The target is bacterial phosphate acetyltransferase.

Target sequence: MATVAPKNAVMERVWSMARKGQKRIVLPETEDERTLQAAEMIEKANLGRVILLGKEDEVRRKAKEAGANIDNIPVIDPEKYEKFEEYAQKLLEIRKGKIASIDDARNLLKNYLYFGVTMVKLDDADGMVAGAVNTSADVERPAFQIIKTAPGISIASAYFAMIVPDCPYGEKGFFLYADSGGHPNPTAEELADIAITTCMTMKNIFGVEEPRAAMLSYSTKGSASHPIVDKVIEATKIANKKRPDLLIDGELQGDAALVPEIGRKKAPGSPVAGRANILIFPDLNAGNIAYKLTERLAKAEAYGPLLQGLDKPVNDLSRGCKATDIVNVAAIVAVKAMVPYGKRD

Starting minibinder sequence: MEERLKEIFKEMLESPNIDDTFLRQVFFYALFLEYRAEEAGGEEGEEIKEFLDGFVDFLRENKDYLLAASGSPNSKELLDKVLERSEEFKRQ

Folding the sequences together gives this model.
Amino acid sequence: MATVAPKNAVMERVWSMARKGQKRIVLPETEDERTLQAAEMIEKANLGRVILLGKEDEVRRKAKEAGANIDNIPVIDPEKYEKFEEYAQKLLEIRKGKIASIDDARNLLKNYLYFGVTMVKLDDADGMVAGAVNTSADVERPAFQIIKTAPGISIASAYFAMIVPDCPYGEKGFFLYADSGGHPNPTAEELADIAITTCMTMKNIFGVEEPRAAMLSYSTKGSASHPIVDKVIEATKIANKKRPDLLIDGELQGDAALVPEIGRKKAPGSPVAGRANILIFPDLNAGNIAYKLTERLAKAEAYGPLLQGLDKPVNDLSRGCKATDIVNVAAIVAVKAMVPYGKRD
Amino acid sequence: MEERLKEIFKEMLESPNIDDTFLRQVFFYALFLEYRAEEAGGEEGEEIKEFLDGFVDFLRENKDYLLAASGSPNSKELLDKVLERSEEFKRQ
């Protein structure tokens, strides 16, 4: 297979960062040809060290059938893994009586998704990517149960990395769009936490030194009055109180957030207006509409929804994904593993 | 709690584009609520469980509509997994 290359400058930066980390990424879905092909691509691009789960002879046979060279990639059979019993004891402890017995813990660990998540939790791997043949629930439920959210993160949320071609706004057309992450109408406190987490994602994963988050509304600095506007105003206050070191400002209309001259006129003195690179939508409806319109009308590339807020990176995939999607999500996971959201240790 | 659930139901039913992306976002939230209820425990955990139960009941009651709107077998399997695991959570 030909060498895979990053599709755009944003992913080139992500790949460049991933190469420095040499992180261990579990790909547990070895029945899937795309996953085996992605494993070769990740190793060849030097984006990390892949760990495959499965019966070695079967996985290597399927790789040959898929045209994937995985000769130098380790394959771990969970039931034969030297730490299997240690994992079962730790899982029983982590689940604090939610698992009735050590035998139940052993049975859960025969599930490759539970085993892979446990590897990440116990630092025998740095991240996991799955969801090519399993549902988002199958992947992320064990991640929540075992890995949990990072210290100081009050809500898990999702974002879209949006790359708008030929665009002078944001980071030369690069934005993070974030909203409820599945909650149709977040509270002001939830929205504030989403903004804070997204600023950290922008800096830590995508390497943007100065995240600038606009809390979006149809009002700019009091130009309209409505309970929907009041929520965004309150969210801005909460975010600034919690993290005065982050550049988060609102309420701002889209043009005031993006366009320098309009920002200066409508929100003089704002450190964000006219220069936002993060757009925080007040609810799921607004975010979904904006994402879809941007994607189609501006011909933007979109990566998402990508879960943020877990203590260690586990990301799912669309079941209709391509092998190259797995590669790119693995690169993001590798970078996330290098830089935590909150304190470690 | 009841008013927040009504808002959620209204936003979901009024969504102009129910697809796999939309449903994945909704299901991330359901999975997060399961986790939060478990971590909080006590009275707070029970309140979150009650909210989640209402959310899941809404999804169950509107399953045929959501699946028809999405037009995707992947959405059906994901929804079934969320409903199935949420029922197991209730029994605990």
């Amino acid at each position: 297979m030909a060498t895979v290359a990053p599709k755009n400058a944003v992913m080139e930066r992500v790949w460049s960062m991933a190469r420095k980390g040499q992180k261990r990424i579990v790909l547990p879905e070895t029945e899937d040809e795309r996953t085996l092909q992605a494993a070769e691509m990740i190793e060849k691009a030097n984006l990390g060290r892949v760990i495959l789960l499965g019966k070695e002879d079967e996985v290597r046979r399927k790789a040959k059938e898929a045209g994937a060279n995985i000769d130098n990639i380790p394959v771990i059979d969970p039931e034969k893994y030297e730490k299997f019993e240690e994992y079962a004891q730790k899982l029983l402890e982590i689940r604090k009586g939610k698992i009735a017995s050590i035998d139940d813990a052993r049975n859960l660990l025969k599930n490759y998704l539970y085993f892979g998540v446990t590897m990440v939790k116990l630092d025998d791997a740095d991240g996991m990517v799955a969801g090519a043949v399993n549902t988002s629930a199958d992947v992320e439920r064990p991640a929540f149960q075992i890995i949990k959210t990072a210290p100081g993160i009050s809500i898990a949320s999702a974002y879209f990395a949006m790359i708008v071609p030929d665009c002078p706004y944001g980071e030369k057309g690069f934005f993070l769009y974030a909203d409820s992450g599945g909650h149709p109408n977040p509270t002001a406190e939830e929205l504030a936490d989403i903004a804070i987490t997204t600023c950290m994602t922008m800096k830590n994963i995508f390497g943007v030194e100065e995240p600038r988050a606009a809390m979006l509304s149809y009002s700019t600095k009091g130009s309209a009055s409505h309970p929907i506007v009041d929520k965004v105003i309150e969210a801005t206050k909460i975010a600034n109180k919690k993290r005065p070191d982050l550049l988060i400002d609102g309420e701002l209309q889209g043009d005031a957030a993006l366009v320098p001259e309009i920002g200066r006129k409508k929100a003089p003195g704002s450190p964000v207006a006219g220069r936002a690179n993060i757009l925080i939508f007040p609810d799921l409806n607004a975010g979904n509409i904006a994402y879809k319109l941007t994607e189609r009308l501006a011909k933007a590339e979109a990566y998402g929804p990508l879960l943020q807020g877990l203590d260690k990176p586990v990301n799912d995939l669309s079941r209709g994904c391509k092998a190259t999607d797995i590669v790119n999500v693995a690169a993001i996971v590798a970078v996330k593993a290098m830089v935590p959201y909150g304190k470690r240790d | 709690m009841e008013e927040r659930l009504k808002e959620i139901f209204k936003e979901m039913l009024e969504s102009p584009n129910i697809d796999d992306t939309f449903l994945r976002q909704v299901f991330f939230y359901a999975l997060f609520l399961e986790y939060r209820a478990e971590e909080a425990g006590g009275e707070e955990g029970e309140e979150i469980k009650e909210f989640l139960d209402g959310f899941v009941d809404f999804l169950r009651e509107n399953k045929d509509y959501l699946l028809a709107a999405s037009g995707s077998p992947n959405s059906k399997e994901l929804l079934d997994k969320v409903l199935e695991r949420s029922e197991e959570f209730k029994r605990q």

All structures and effects on binding described here are computed, and none has been tested by experiment.

## Step 1: Tyr29

The mutation p.Tyr29Leu replaces a ring on the binder's helix 2 that rests against target Gly182 and His183. Under this mutation, predicted binding is worse than for the starting design, which remains the current lead. The variant has no reliably modeled pose, but leucine may be too short to cover that loop.

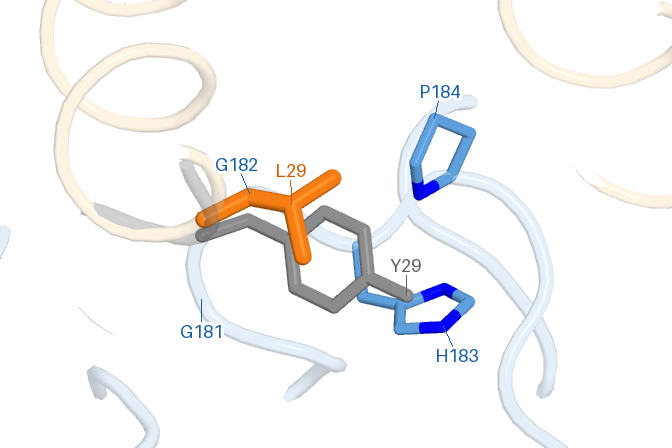
The site of p.Tyr29Leu, with the old side chain gray, the new one orange, and target Gly181, Gly182, His183 and Pro184 blue. Only one of the repeated predictions is pictured each time, with dashes for its possible hydrogen bonds; the discussion ignores those that don't recur across predictions.

## Step 2: Phe22 and Glu39

In p.Phe22Ile/p.Glu39Tyr, we change a ring touching target Leu284 and a carboxylate paired with target Lys148. Relative to the current lead, the pair is predicted to strongly disfavor complex formation, and it is dropped. No trustworthy pose emerges. Losing either hydrophobic coverage or the salt bridge could hurt, and this step cannot separate them.

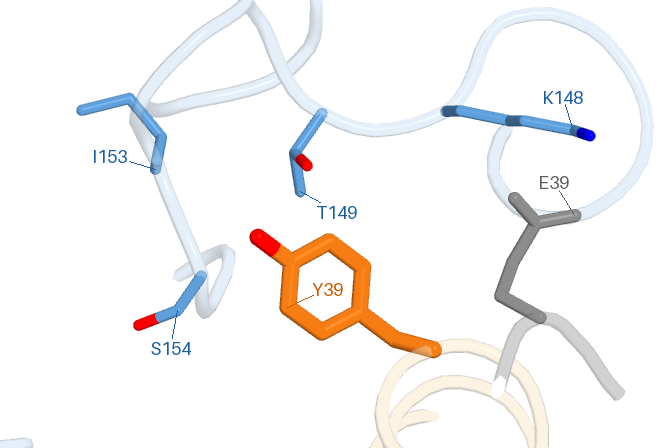
The p.Glu39Tyr mutation beside target Lys148, Thr149, Ile153 and Ser154.

## Step 3: Ile8

On helix 1, p.Ile8Leu reshapes a side chain lying against target His183 and Pro184. If we introduce it, we see steady predicted binding, so the lead stands. Leu8 keeps the proline contact and lets go of the histidine, while binder Phe32 trades target Ile155 for Ser157 and Leu307. Either aliphatic shape seems adequate here.

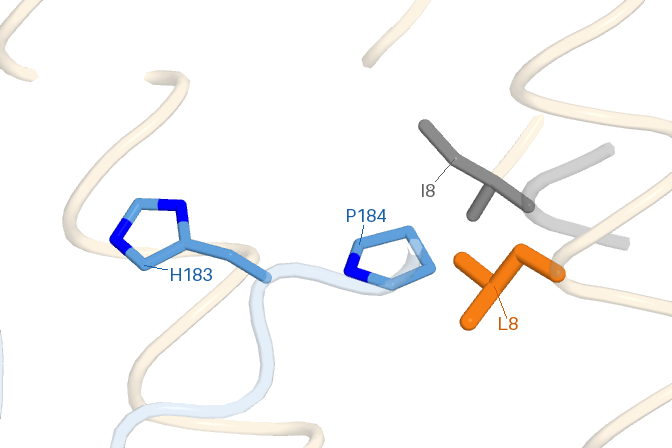
The p.Ile8Leu mutation with target His183 and Pro184.

## Step 4: Glu77

On helix 4, p.Glu77Asp shortens a residue that touches target Thr135 and forms a salt bridge with Arg319. With this mutation, the binder is predicted to hold the target about as tightly, and Glu77 stays. Asp77 no longer reaches the threonine but still pairs with the arginine, suggesting that length matters little while the charge is preserved.

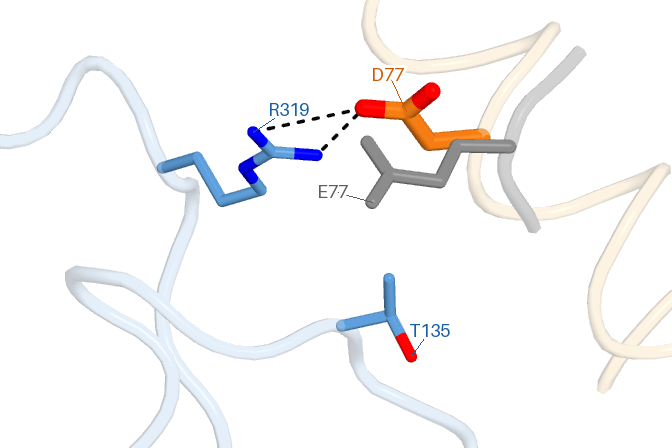
The p.Glu77Asp mutation with target Thr135 and Arg319.

## Step 5: Phe32 and Ser86

Next comes p.Phe32Leu/p.Ser86Asp. Binder Phe32 sits against target Phe144, Ile155 and Ala156, whereas Ser86 has no persistent partner. Under these mutations, modeled binding is essentially unaffected, and neither is kept.

Leu32 retains Phe144 and Ala156, and Asp86 stays out of the interface. Binder Phe28 and Tyr29 pick up target Gly181, while binder Glu7 loses its hydrogen bond to Asn185. The adjustments along helix 2 may compensate for the smaller side chain.

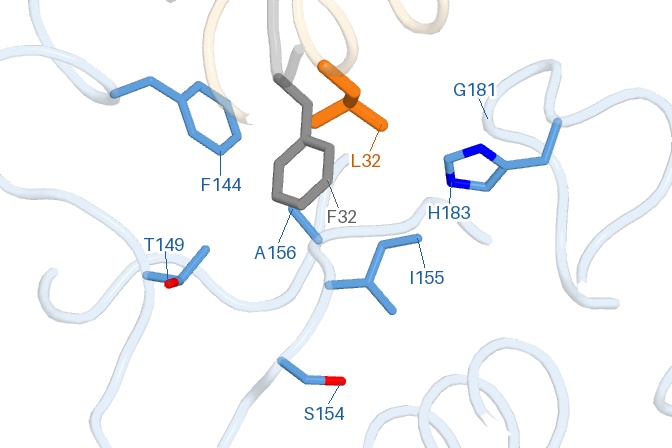
The p.Phe32Leu mutation among target residues including Phe144, Ile155, Ala156 and Gly181.

## Step 6: Phe22

The mutation p.Phe22Arg puts a charged side chain where the binder's ring meets target Leu284. Relative to the current lead, it seems to disfavor complex formation in the prediction, so Phe22 stays. The binder cannot be placed with confidence. A leucine surface offers nothing to repay the desolvation of a guanidinium group, which is a plausible cause.

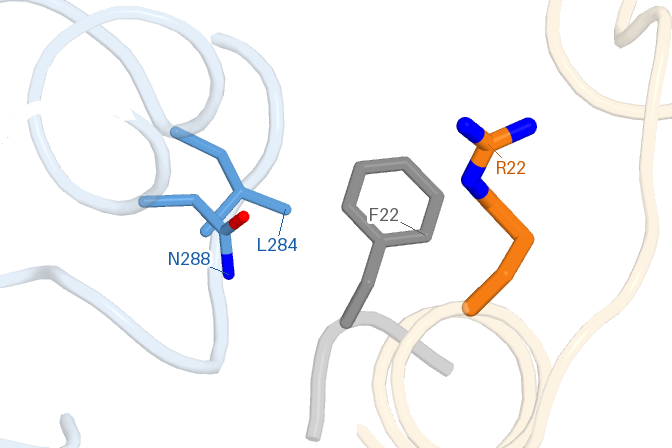
The p.Phe22Arg mutation near target Leu284 and Asn288.

## Step 7: Leu31 and Arg36

Both halves of p.Leu31Phe/p.Arg36Ala fall on helix 2. Leu31 nestles against Glu140, Arg141 and Phe144 of a target helix, while Arg36 only grazes target Ser154. If we introduce the pair, we see looser predicted binding, and it is set aside. There is no dependable pose to inspect. Crowding by the new ring is a reasonable suspicion, although neither mutation is isolated.

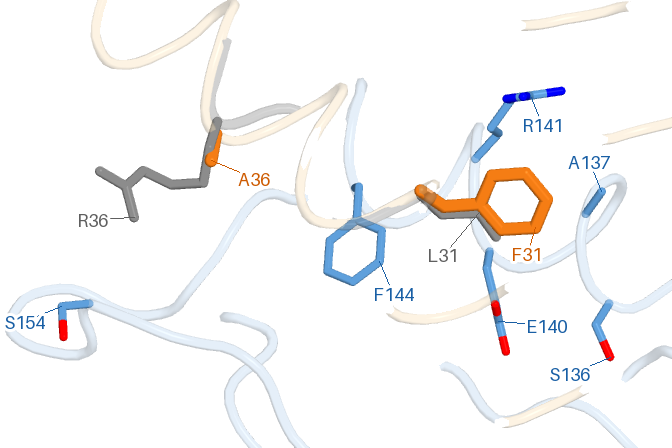
The p.Leu31Phe/p.Arg36Ala pair with target residues including Glu140, Arg141, Phe144 and Ser154.

## Step 8: Arg36

Now p.Arg36Glu reverses the charge of the residue skimming target Ser154. With this mutation, the modeled binder appears to bind just as tightly, and the lead is unchanged. Glu36 merely brushes target Ile155, and binder Phe32 shifts its contacts as in step 3. Tolerance of a charge reversal suggests a peripheral position, which points toward position 31 as the trouble in step 7.

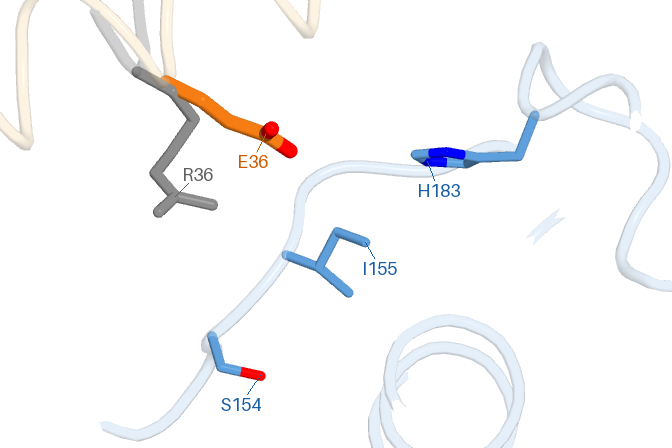
The p.Arg36Glu mutation near target Ser154, Ile155 and His183.

## Step 9: Arg85

On helix 4, p.Arg85Tyr replaces an arginine that pairs with target Asp138 and also lies against the like-charged Arg141. Under this mutation, predicted binding is far better, and the variant becomes the current lead.

Tyr85 rests on target Ala137 and Arg141 and hydrogen-bonds to Asp138, while binder Glu88 gains a salt bridge to Arg141. The neutral phenol probably relieves the repulsion while still giving the aspartate a partner and offering the target helix a flat face.

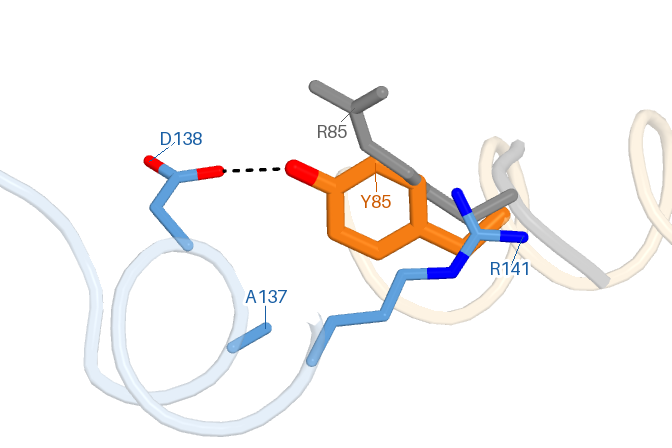
The p.Arg85Tyr mutation with target Ala137, Asp138 and Arg141.

## Step 10: Phe22

With Tyr85 carried forward, p.Phe22Val shrinks the side chain facing target Leu284. Relative to the current lead, it is predicted to disfavor complex formation and is not kept. Val22 makes only a glancing contact with target Asn288. Binder Met12 now meets Leu284 and binder Phe9 meets Pro184, apparently without making up the loss. Together with the isoleucine and arginine variants, this suggests that position 22 needs both reach and hydrophobicity.

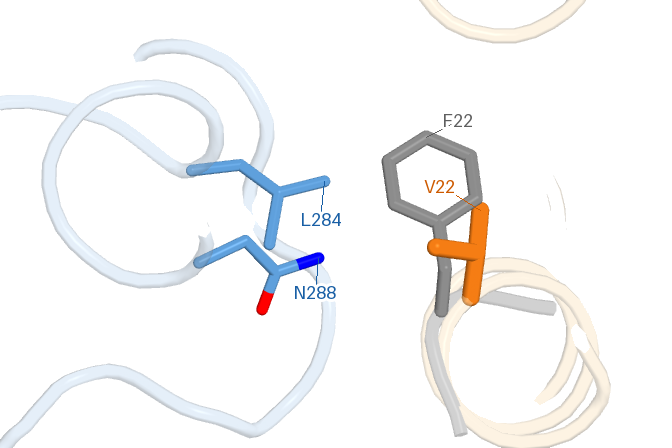
The p.Phe22Val mutation near target Leu284 and Asn288.

## Step 11: Met12 and Phe32

In p.Met12Ile/p.Phe32Trp, the outgoing methionine has no stable target contact, while the phenylalanine touches target Phe144, Ile155, Ala156 and His183. If we introduce both mutations, we see tighter predicted binding, and both pass into the current lead.

Ile12 reaches target Pro184, and Trp32 keeps the old ring's partners while adding Thr149. Binder Glu11 also gains a backbone hydrogen bond to target Asn285. The indole may fill its site more completely, but the credit cannot be divided, and leucine was tolerated there in step 5, so size alone is an incomplete explanation.

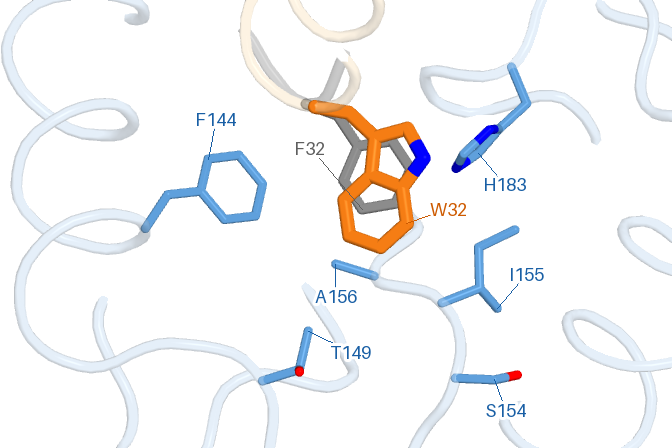
The p.Phe32Trp mutation among target Phe144, Thr149, Ser154, Ile155, Ala156 and His183.

## Step 12: Asn17 and Tyr35

The pair p.Asn17Tyr/p.Tyr35Gln changes a loop residue touching target Lys292, and a tyrosine that lies on target Phe144, Lys148 and Thr149 and hydrogen-bonds to that threonine. With these mutations, the binder is predicted to bind far less tightly, and both are dropped.

Tyr17 still touches Lys292. Gln35 preserves the hydrogen bonds but loses the packing against Thr149, and binder Phe28 comes away from target Phe144 and Ala156. The Tyr35 ring may support this hydrophobic patch in a way that hydrogen bonds cannot, though the loop mutation could also contribute.

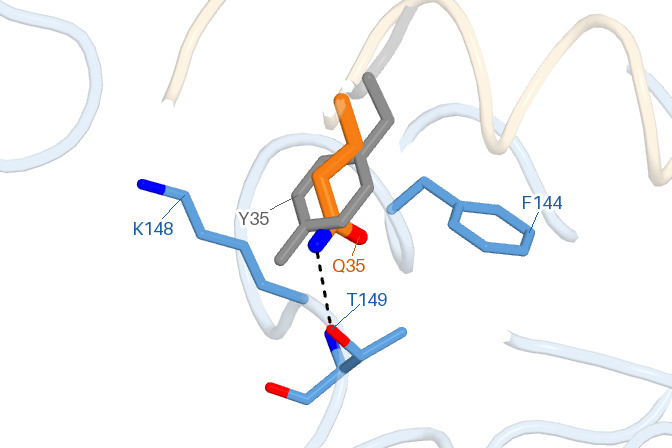
The p.Tyr35Gln mutation with target Phe144, Lys148 and Thr149.

## Step 13: Glu88

The mutation p.Glu88Leu swaps the carboxylate paired with target Arg141 for a hydrocarbon. Under this change, computed binding is worse, so Glu88 stays. Leu88 finds no lasting partner, and binder Tyr85 loses its hold on target Ala137 and Asp138, although binder Lys81 gains a backbone hydrogen bond to Arg141. The salt bridge probably helps to organize the surface that Tyr85 uses.

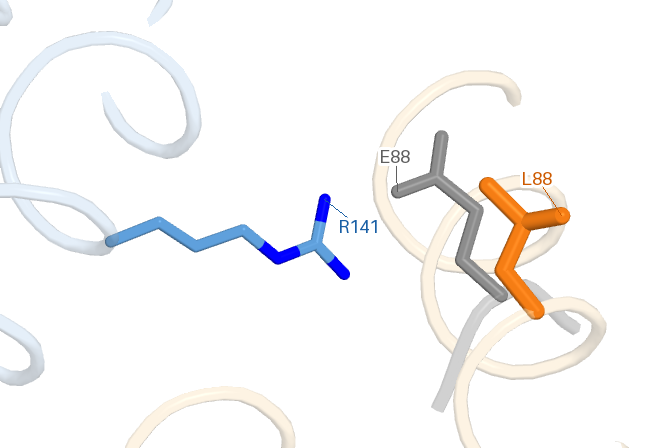
The p.Glu88Leu mutation beside target Arg141.

## Step 14: Leu31

Here p.Leu31Tyr enlarges a residue that now contacts target Ala137, Glu140, Arg141 and Phe144. Relative to the current lead, it seems to disfavor the modeled complex, and leucine is retained.

Tyr31 keeps all those partners except Glu140. Binder Tyr29, Leu78 and Lys81 lose contact with target His183, Ala137 and Asp138, respectively, while new hydrogen bonds form elsewhere. An aromatic ring may be bulky enough to unseat neighboring contacts, which would also fit step 7.

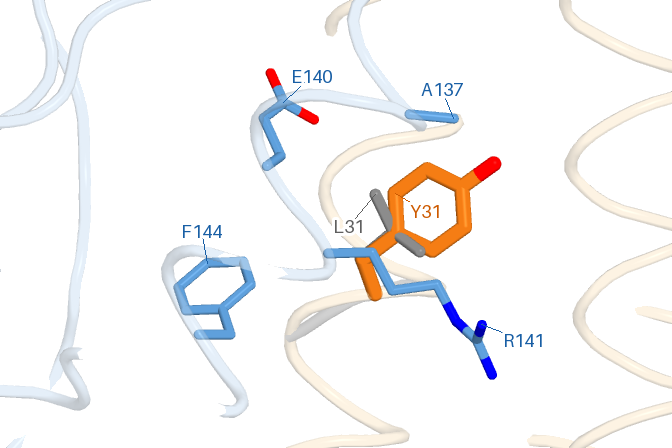
The p.Leu31Tyr mutation with target Ala137, Glu140, Arg141 and Phe144.

## Step 15: Glu11

On helix 1, p.Glu11Asp shortens a residue that hydrogen-bonds with target Asn285 and sits against the like-charged Asp283. If we introduce it, we see predicted binding hold steady, and the lead keeps Glu11. Asp11 makes no consistent contact with the target. Lost hydrogen bonds and relieved repulsion may cancel, or the position may simply contribute little.

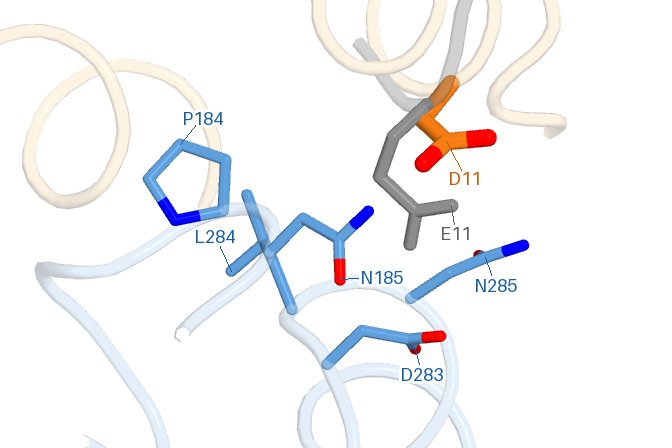
The p.Glu11Asp mutation near target Pro184, Asn185, Asp283, Leu284 and Asn285.

## Step 16: Leu78

On helix 4, p.Leu78Asp places a charge where leucine touches target Ser136 and Ala137. With this mutation, the binder is predicted to bind more tightly, and the variant becomes the current lead.

Asp78 gives up those contacts and joins binder Glu77 in pairing with target Arg319, to which binder Asn74 adds a backbone hydrogen bond. Beside this arginine, a complementary charge seems to be worth more than modest packing against small residues.

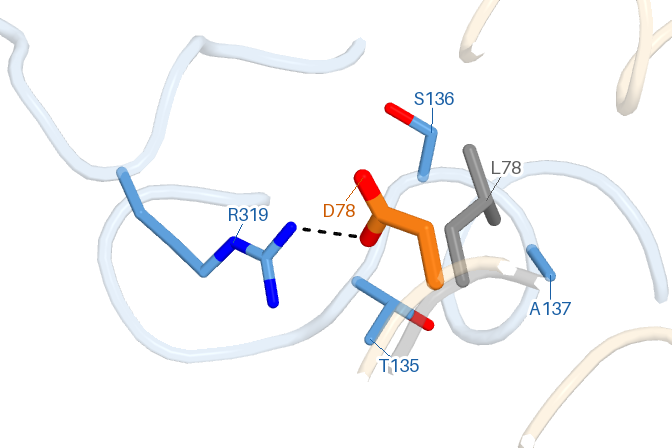
The p.Leu78Asp mutation with target Thr135, Ser136, Ala137 and Arg319.

## Step 17: Asp19

In the loop before helix 2, p.Asp19Tyr replaces the salt-bridge partner of target Lys292. Under this mutation, predicted binding is far worse, and Asp19 stays. Tyr19 only skims target Asn288 and Lys292, while binder Pro16 and Asn17 lose their contacts with Ile289 and Lys292, respectively. The charge pair likely pins this whole loop to the target helix.

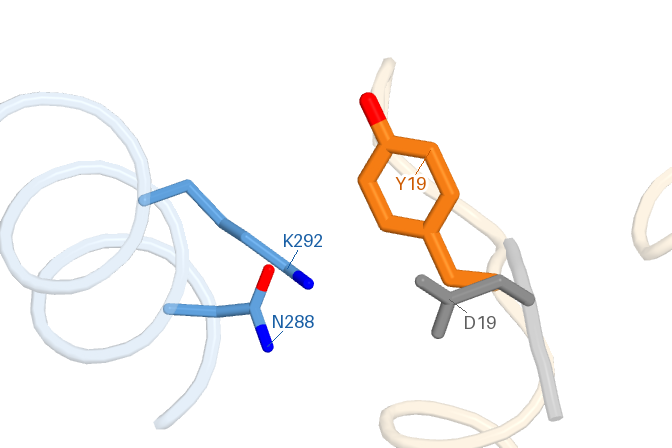
The p.Asp19Tyr mutation near target Asn288 and Lys292.

## What the predictions favor

The best design overall is the lead from step 16, p.Met12Ile/p.Phe32Trp/p.Leu78Asp/p.Arg85Tyr. Its interface is modeled with confidence, and its predicted binding is far better than that of the starting design.

Final sequence: MEERLKEIFKEILESPNIDDTFLRQVFFYALWLEYRAEEAGGEEGEEIKEFLDGFVDFLRENKDYLLAASGSPNSKEDLDKVLEYSEEFKRQ

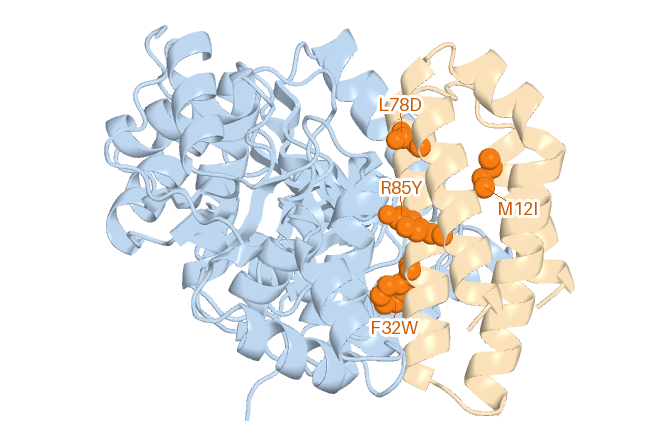
The whole final complex, with the target pale blue, the binder pale orange, and side chains that differ from the start as orange spheres.

The predictions favor a hydrophobic face on helix 2, with each side chain sized to its site. That means phenylalanine at position 22 to reach target Leu284, leucine at 31 against the helix bearing Arg141 and Phe144, and the rings of binder Phe28, Tyr29 and Tyr35 left in place, although Phe28 is never varied and Tyr35 changes only in a pair. Tryptophan at 32 is favored in combination with isoleucine at 12.

Around that face, they favor acidic binder residues opposite the target's basic ones: Asp19 for Lys292, Glu77 and Asp78 for Arg319, and Glu88 for Arg141. At position 85, a neutral ring that can hydrogen-bond to target Asp138 is much preferred to arginine. Binder positions 8, 11, 36 and 86 appear tolerant of the substitutions that probe them. The changes to avoid, by these predictions, are a small or charged residue at 22, an aromatic ring at 31, a positive charge at 85 beside target Arg141, and loss of the carboxylate at 19 or 88.